The target is a DNA repair protein from Eubacteriales, possibly a single domain of it.

Target sequence: MTDKELRRLSRRELLQMLLEQTSEVERLQAELDKTRAELNDRAIMLESCGNIAEASLKINHVFEAAQQAAEQYLANVRRINTGQQTQEEAQEQS

Starting binder: SDDDDDDDFNELLYDALLRLIKAVKKAKKASSRDRVSAIRDAVKAVAYVASPLIRNSGNKKFASLRASSSSVSSLYRVLKAFIRAN

All structures here are computed, and whether binding rises or falls is a prediction that no experiment has checked.

## Mutant 1: V24H/I83E

With V24H/I83E, the modelled interface deteriorates relative to the starting design, which is retained. Originally, V24 in binder helix 1 rests against target E24, and I83 in helix 4 against target L15 and L19. The mutant cannot be placed reliably, so its contacts are unknown. A charge beside those leucines is plausibly costly, though the histidine may contribute too.

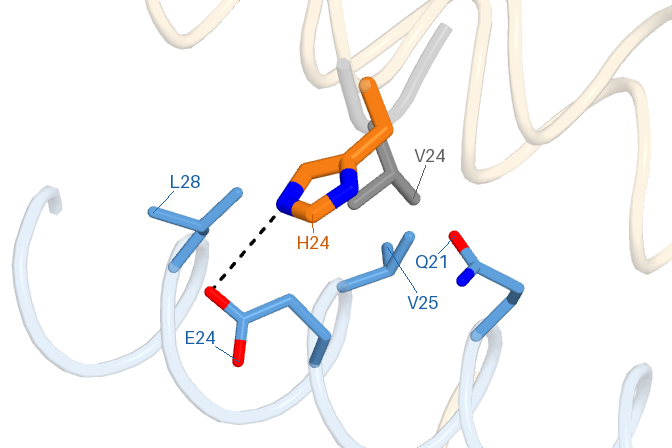
V24H near target Q21, E24, V25 and L28, with the old side chain gray, the new one orange and target residues blue. Throughout, dashed lines are the polar contacts of just the one model drawn; the discussion ignores those that don't recur across predictions.

## Mutant 2: L18F/I83F

L18F/I83F leaves computed binding about the same and is not adopted. Binder position 18, in helix 1, keeps its contact with target L6 but loses D3. F83 still covers target L15 and L19 and also reaches R12 and Q16. The site appears to accept a larger nonpolar group, without net benefit in this pairing.

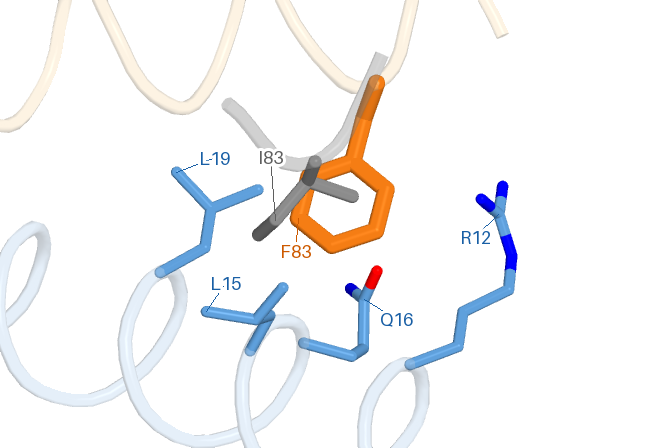
I83F beside target R12, L15, Q16 and L19.

## Mutant 3: L20F/K44Y

L20F/K44Y is expected to hurt binding, so the starting design stays. Binder L20, in helix 1, lies against target Q21, while K44, in helix 2, has no lasting partner on the target. The mutant's placement is uncertain. Crowding at position 20 is possible, but its effect cannot be separated from the tyrosine's.

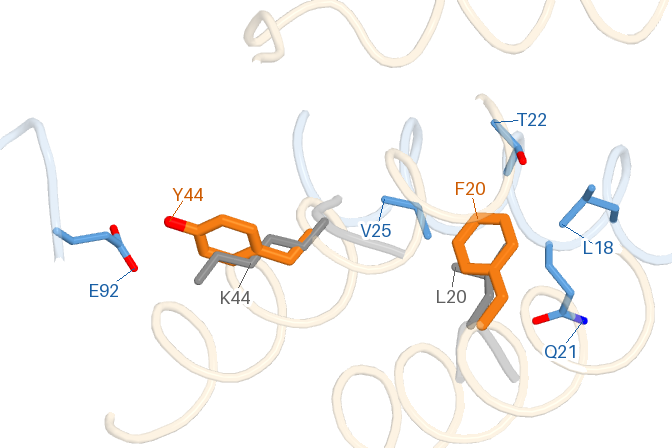
L20F/K44Y, overlaid on the earlier pose, with target L18, Q21, T22, V25 and E92.

## Mutant 4: A27E/F82Y

Computed binding goes down with A27E/F82Y, and the pair is dropped. Binder A27, in helix 1, grazes target L28, and F82, in helix 4, sits on target L15. No dependable complex emerges. Both replacements bring polar groups toward leucines, which cannot replace the hydrogen bonds those groups make with water.

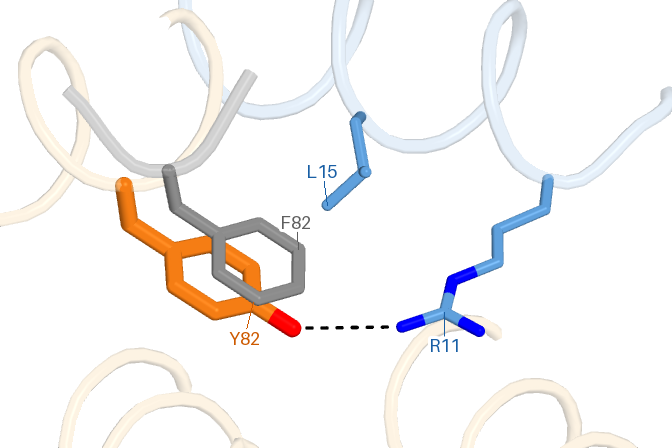
F82Y near target R11 and L15.

## Mutant 5: L20I/A42K

L20I/A42K is predicted to impair binding, leaving the starting design in place. Binder A42, in helix 2, contacts target V25, where a long, charged lysine may not fit. Isoleucine also moves the branch point of the side chain facing target Q21. Without a trustworthy pose, either could be responsible.

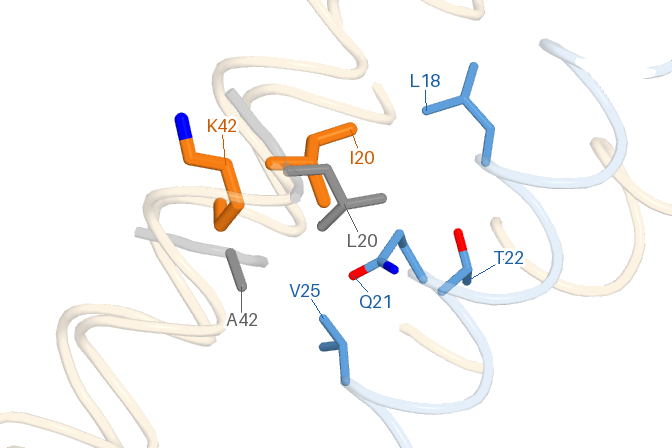
L20I/A42K with target L18, Q21, T22 and V25.

## Mutant 6: K28L/N86A

The modelled interface improves with K28L/N86A, making this the best design so far. Binder K28, in helix 1, gives up a salt bridge with target E24, and the leucine only brushes target E24 and L28. The terminal A86 lightly meets target R12.

These faint contacts do not explain the gain, but others shift too. Binder D6 adds a backbone hydrogen bond with target R11, and binder L20 and V43 reach target L18 and Q29, while some helix 2 packing is lost. The binder may be settling differently as a whole.

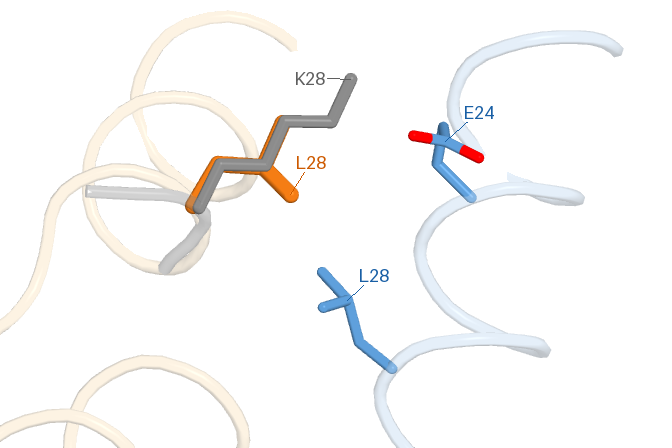
K28L beside target E24 and L28.

## Mutant 7: N10Q/L13M

With N10Q/L13M, the modelled interaction gets much weaker, and mutant 6 remains the best design so far. In binder helix 1, N10 hydrogen-bonds to target R11, and L13 nestles against target L14, L15 and L18. The mutant has no reliable pose. Both replacements preserve the general chemistry but add length, suggesting that fit matters here.

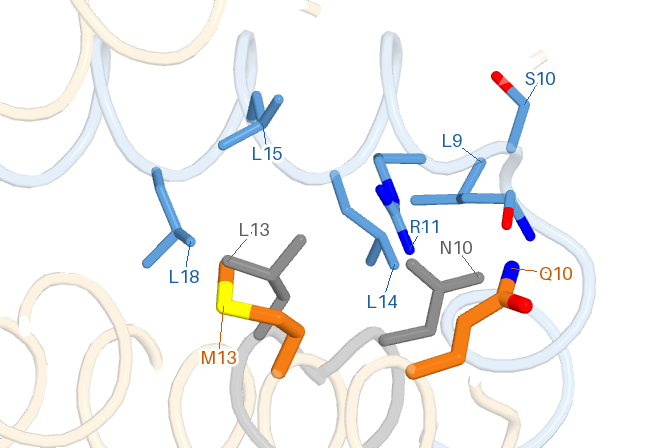
N10Q/L13M, overlaid on the earlier pose, with target R11, L14, L15 and L18.

## Mutant 8: L18S/F82L

L18S/F82L is expected to help, and both replacements are carried forward. Binder position 18 goes from packing against target L6 to skimming it, while L82 preserves the contact with target L15. Binder V72 loses target V25. No new contact accounts for the gain, but neither position seems to need its original bulk.

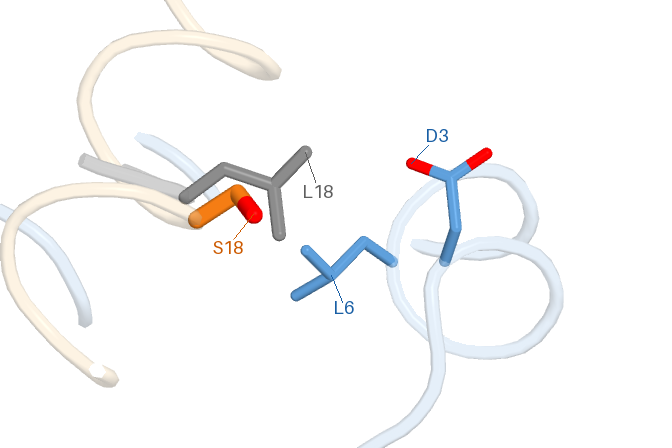
L18S near target D3 and L6.

## Mutant 9: A16L/R35K

A16L/R35K is predicted to impair binding, so mutant 8 stands. Despite its greater size, leucine at binder position 16, in helix 1, makes less contact with target L18 than alanine does. In helix 2, binder R35 forms a salt bridge with target E31, though it also lies near the like-charged R27. Lysine engages neither. Either the lost packing or the lost bridge could explain the decline.

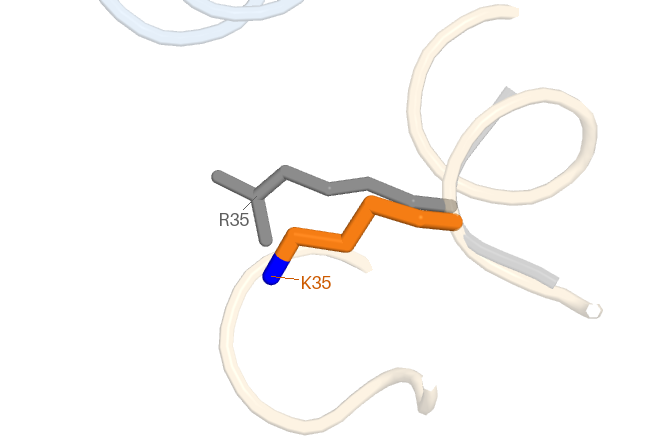
R35K, with no target residue close enough to be drawn.

## Mutant 10: V36A/Y76K

Computed binding goes up with V36A/Y76K, which becomes the best design so far. Binder A36, in helix 2, largely withdraws from target L32. In helix 4, Y76 contacts target L19, whereas K76 lies along L19 and T22 and forms a salt bridge with target E26. Lysine suits this spot, offering a nonpolar stem and a charged tip. It is the likelier contributor, although it is not tested alone.

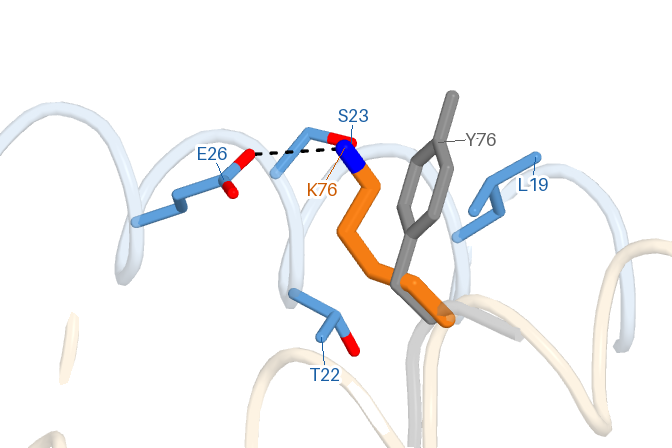
Y76K with target L19, T22, S23 and E26.

## Mutant 11: L20F/L79D

The modelled interface deteriorates sharply with L20F/L79D, and the pair is discarded. Binder L20 contacts target L18 and Q21, and L79, in helix 4, covers target L18 and L19. The mutant cannot be positioned with confidence. Burying aspartate against leucines should be expensive, but L20F also appears in the weaker mutant 3 and may share the blame.

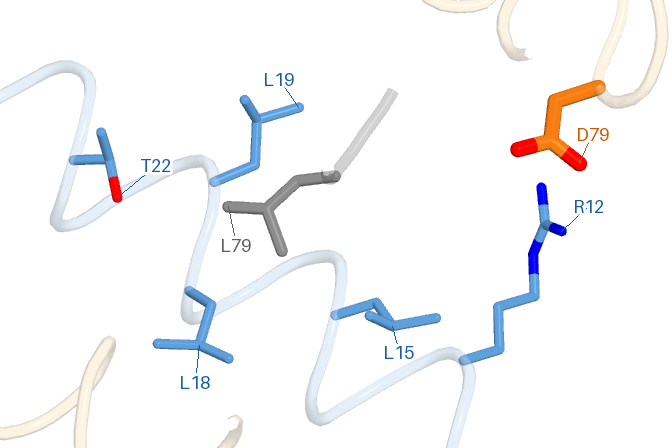
L79D, overlaid on the earlier pose, near target L15, L18, L19 and T22.

## Mutant 12: L13F/V43T

L13F/V43T sends computed binding far down, so mutant 10 is kept. Binder position 13 trades target L14 and L15 for L18. In helix 2, T43 hydrogen-bonds to target Q29, which valine simply rests against. Despite some added helix 2 packing, binder D6 and N10 lose their hydrogen bonds with target R11, and binder A16 leaves target L18. The ring may displace helix 1. Together with mutant 7, this suggests a preference for leucine at position 13.

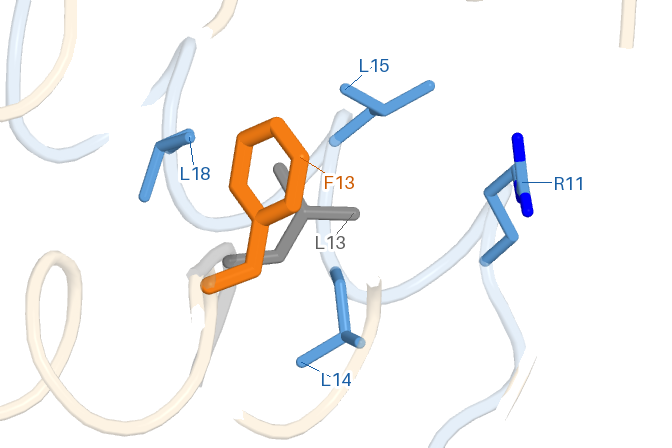
L13F among target R11, L14, L15 and L18.

## Mutant 13: Y14V/V72I

The modelled interaction gets stronger with Y14V/V72I, now the best design so far. Binder V14 keeps tyrosine's contacts with target L6, R7 and L14 and adds D3, while I72, in helix 4, stays against target E26. Nearby, binder F9 meets target R11, binder E11 meets target R7, and binder S18 hydrogen-bonds to target D3. The smaller side chain at position 14 may let helix 1 sit closer, though isoleucine could also contribute.

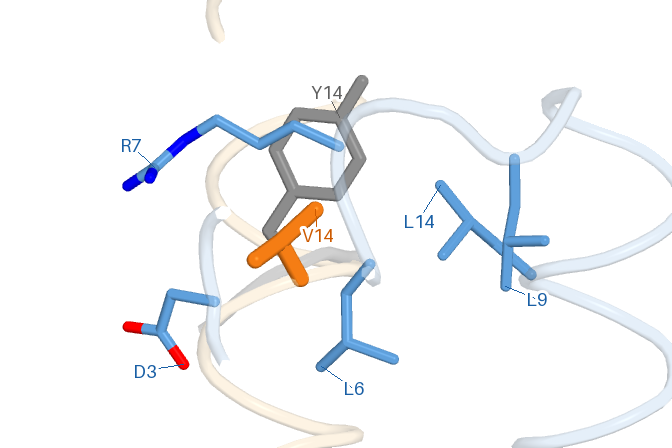
Y14V with target D3, L6, R7, L9 and L14.

## Mutant 14: D6G/L28Q

D6G/L28Q makes little difference to the modelled interface and is not carried forward. Binder G6 keeps the backbone hydrogen bond with target R11 but loses the salt bridge. Binder Q28 exchanges glancing contacts for a hydrogen bond with target E24. The effects may cancel, or both may be small.

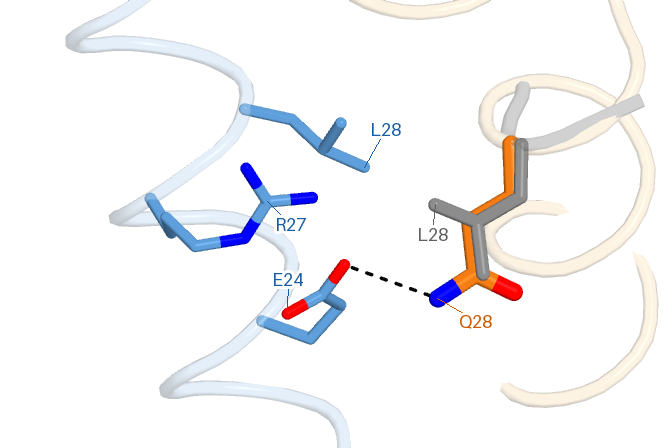
L28Q near target E24, R27 and L28.

## Mutant 15: N10D/V43I

Computed binding holds roughly steady with N10D/V43I, so mutant 13 stays. Binder D10 turns the hydrogen bond with target R11 into a salt bridge, and I43 still rests on target Q29. Binder I72 gains target V25 and binder R35 packs against target E31, but binder F9 leaves target R11. Aspartate may be tolerated because it matches asparagine's length.

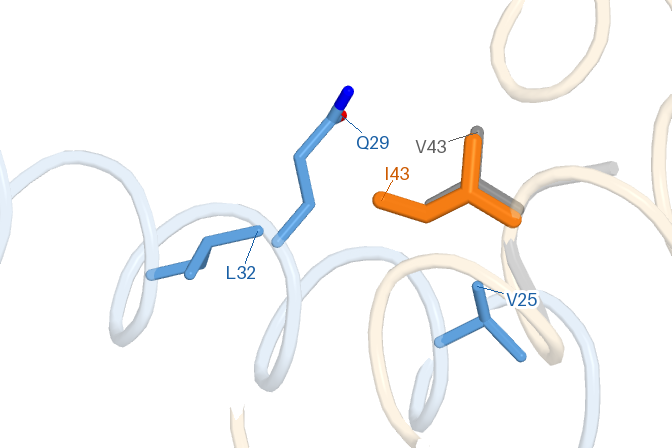
V43I beside target V25, Q29 and L32.

## Mutant 16: L17A/V24Y

L17A/V24Y is expected to hurt and is set aside. Binder L17, in helix 1, spans target L6, L14, M17 and L18, but alanine reaches only L6 and L18. Binder Y24 adds hydrogen bonds with target E24 and R27 and packing with target L28, while binder E11 loses its packing with target R7. The new polar contacts probably cannot repay the loss of buried nonpolar surface.

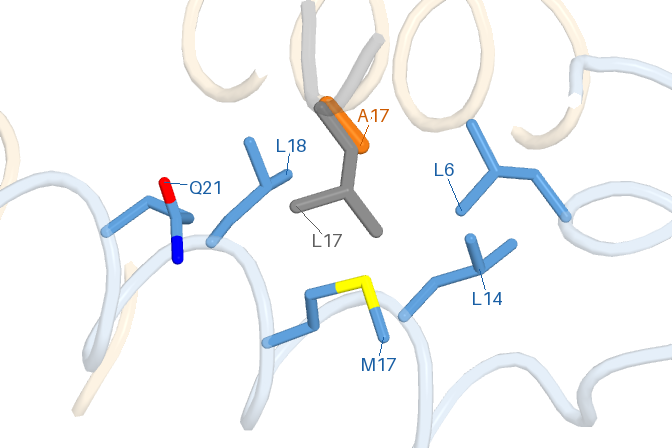
L17A facing target L6, L14, M17, L18 and Q21.

## Mutant 17: N10R/L53S

With N10R/L53S, the modelled interaction gets weaker, and neither replacement is kept. Binder R10 abandons target R11, instead hydrogen-bonding to the backbone of target R7 and L9 and touching L14. Binder S53, in helix 2, loses a slight contact with target L18. Binder D6, E11 and V14 also lose contacts with target R11, R7 and D3, respectively. A long, positive side chain probably sits poorly among the target's arginines.

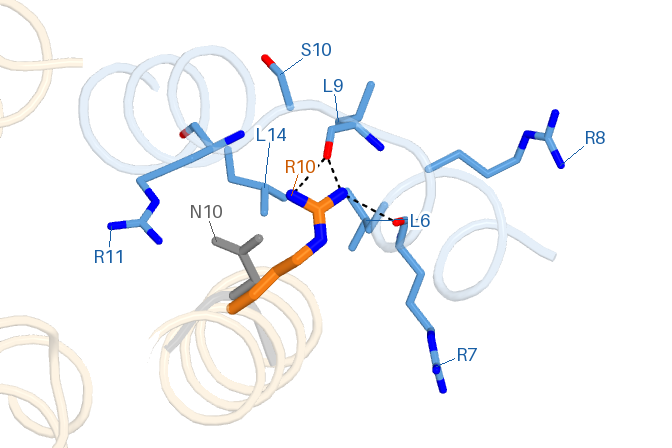
N10R near target R7, L9, R11 and L14.

## What the target wants

The best design overall is mutant 13, which carries Y14V/L18S/K28L/V36A/V72I/Y76K/F82L/N86A and is predicted to bind far better than the starting design.

Final binder: SDDDDDDDFNELLVDALSRLIKAVKKALKASSRDRASAIRDAVKAVAYVASPLIRNSGNKKFASLRASSSSISSLKRVLKALIRAA

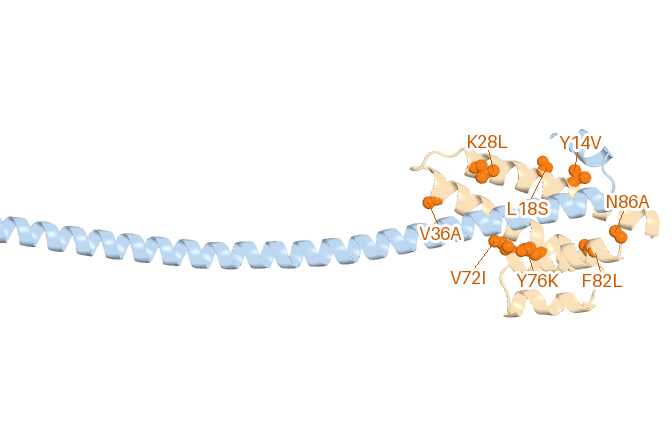
The final complex, with the target pale blue, the binder pale orange and side chains that differ from the start as orange spheres.

Since every mutant pairs replacements, preferences at single positions are inferences. The predictions favor a nonpolar core, with binder L13, A16, L17 and L20 against target L14, L15, M17 and L18, and binder L79, L82 and I83 against target L15, L18 and L19. Binder I39, A42 and V46 extend it over target V25, L28 and L32. Compact side chains are favored near target D3 and L6, with valine at binder position 14 and serine at 18.

Around this core, the predictions favor matched polar partners: asparagine or aspartate at binder position 10 for target R11, binder E11 for target R7, binder R35 for target E31, and binder K76 for target E26. Positions 6 and 28 appear more forgiving.

The changes to avoid, on these predictions, are charges at binder positions 42, 79 and 83, longer side chains at 10, replacing the leucines at 13 and 20, and shrinking L17.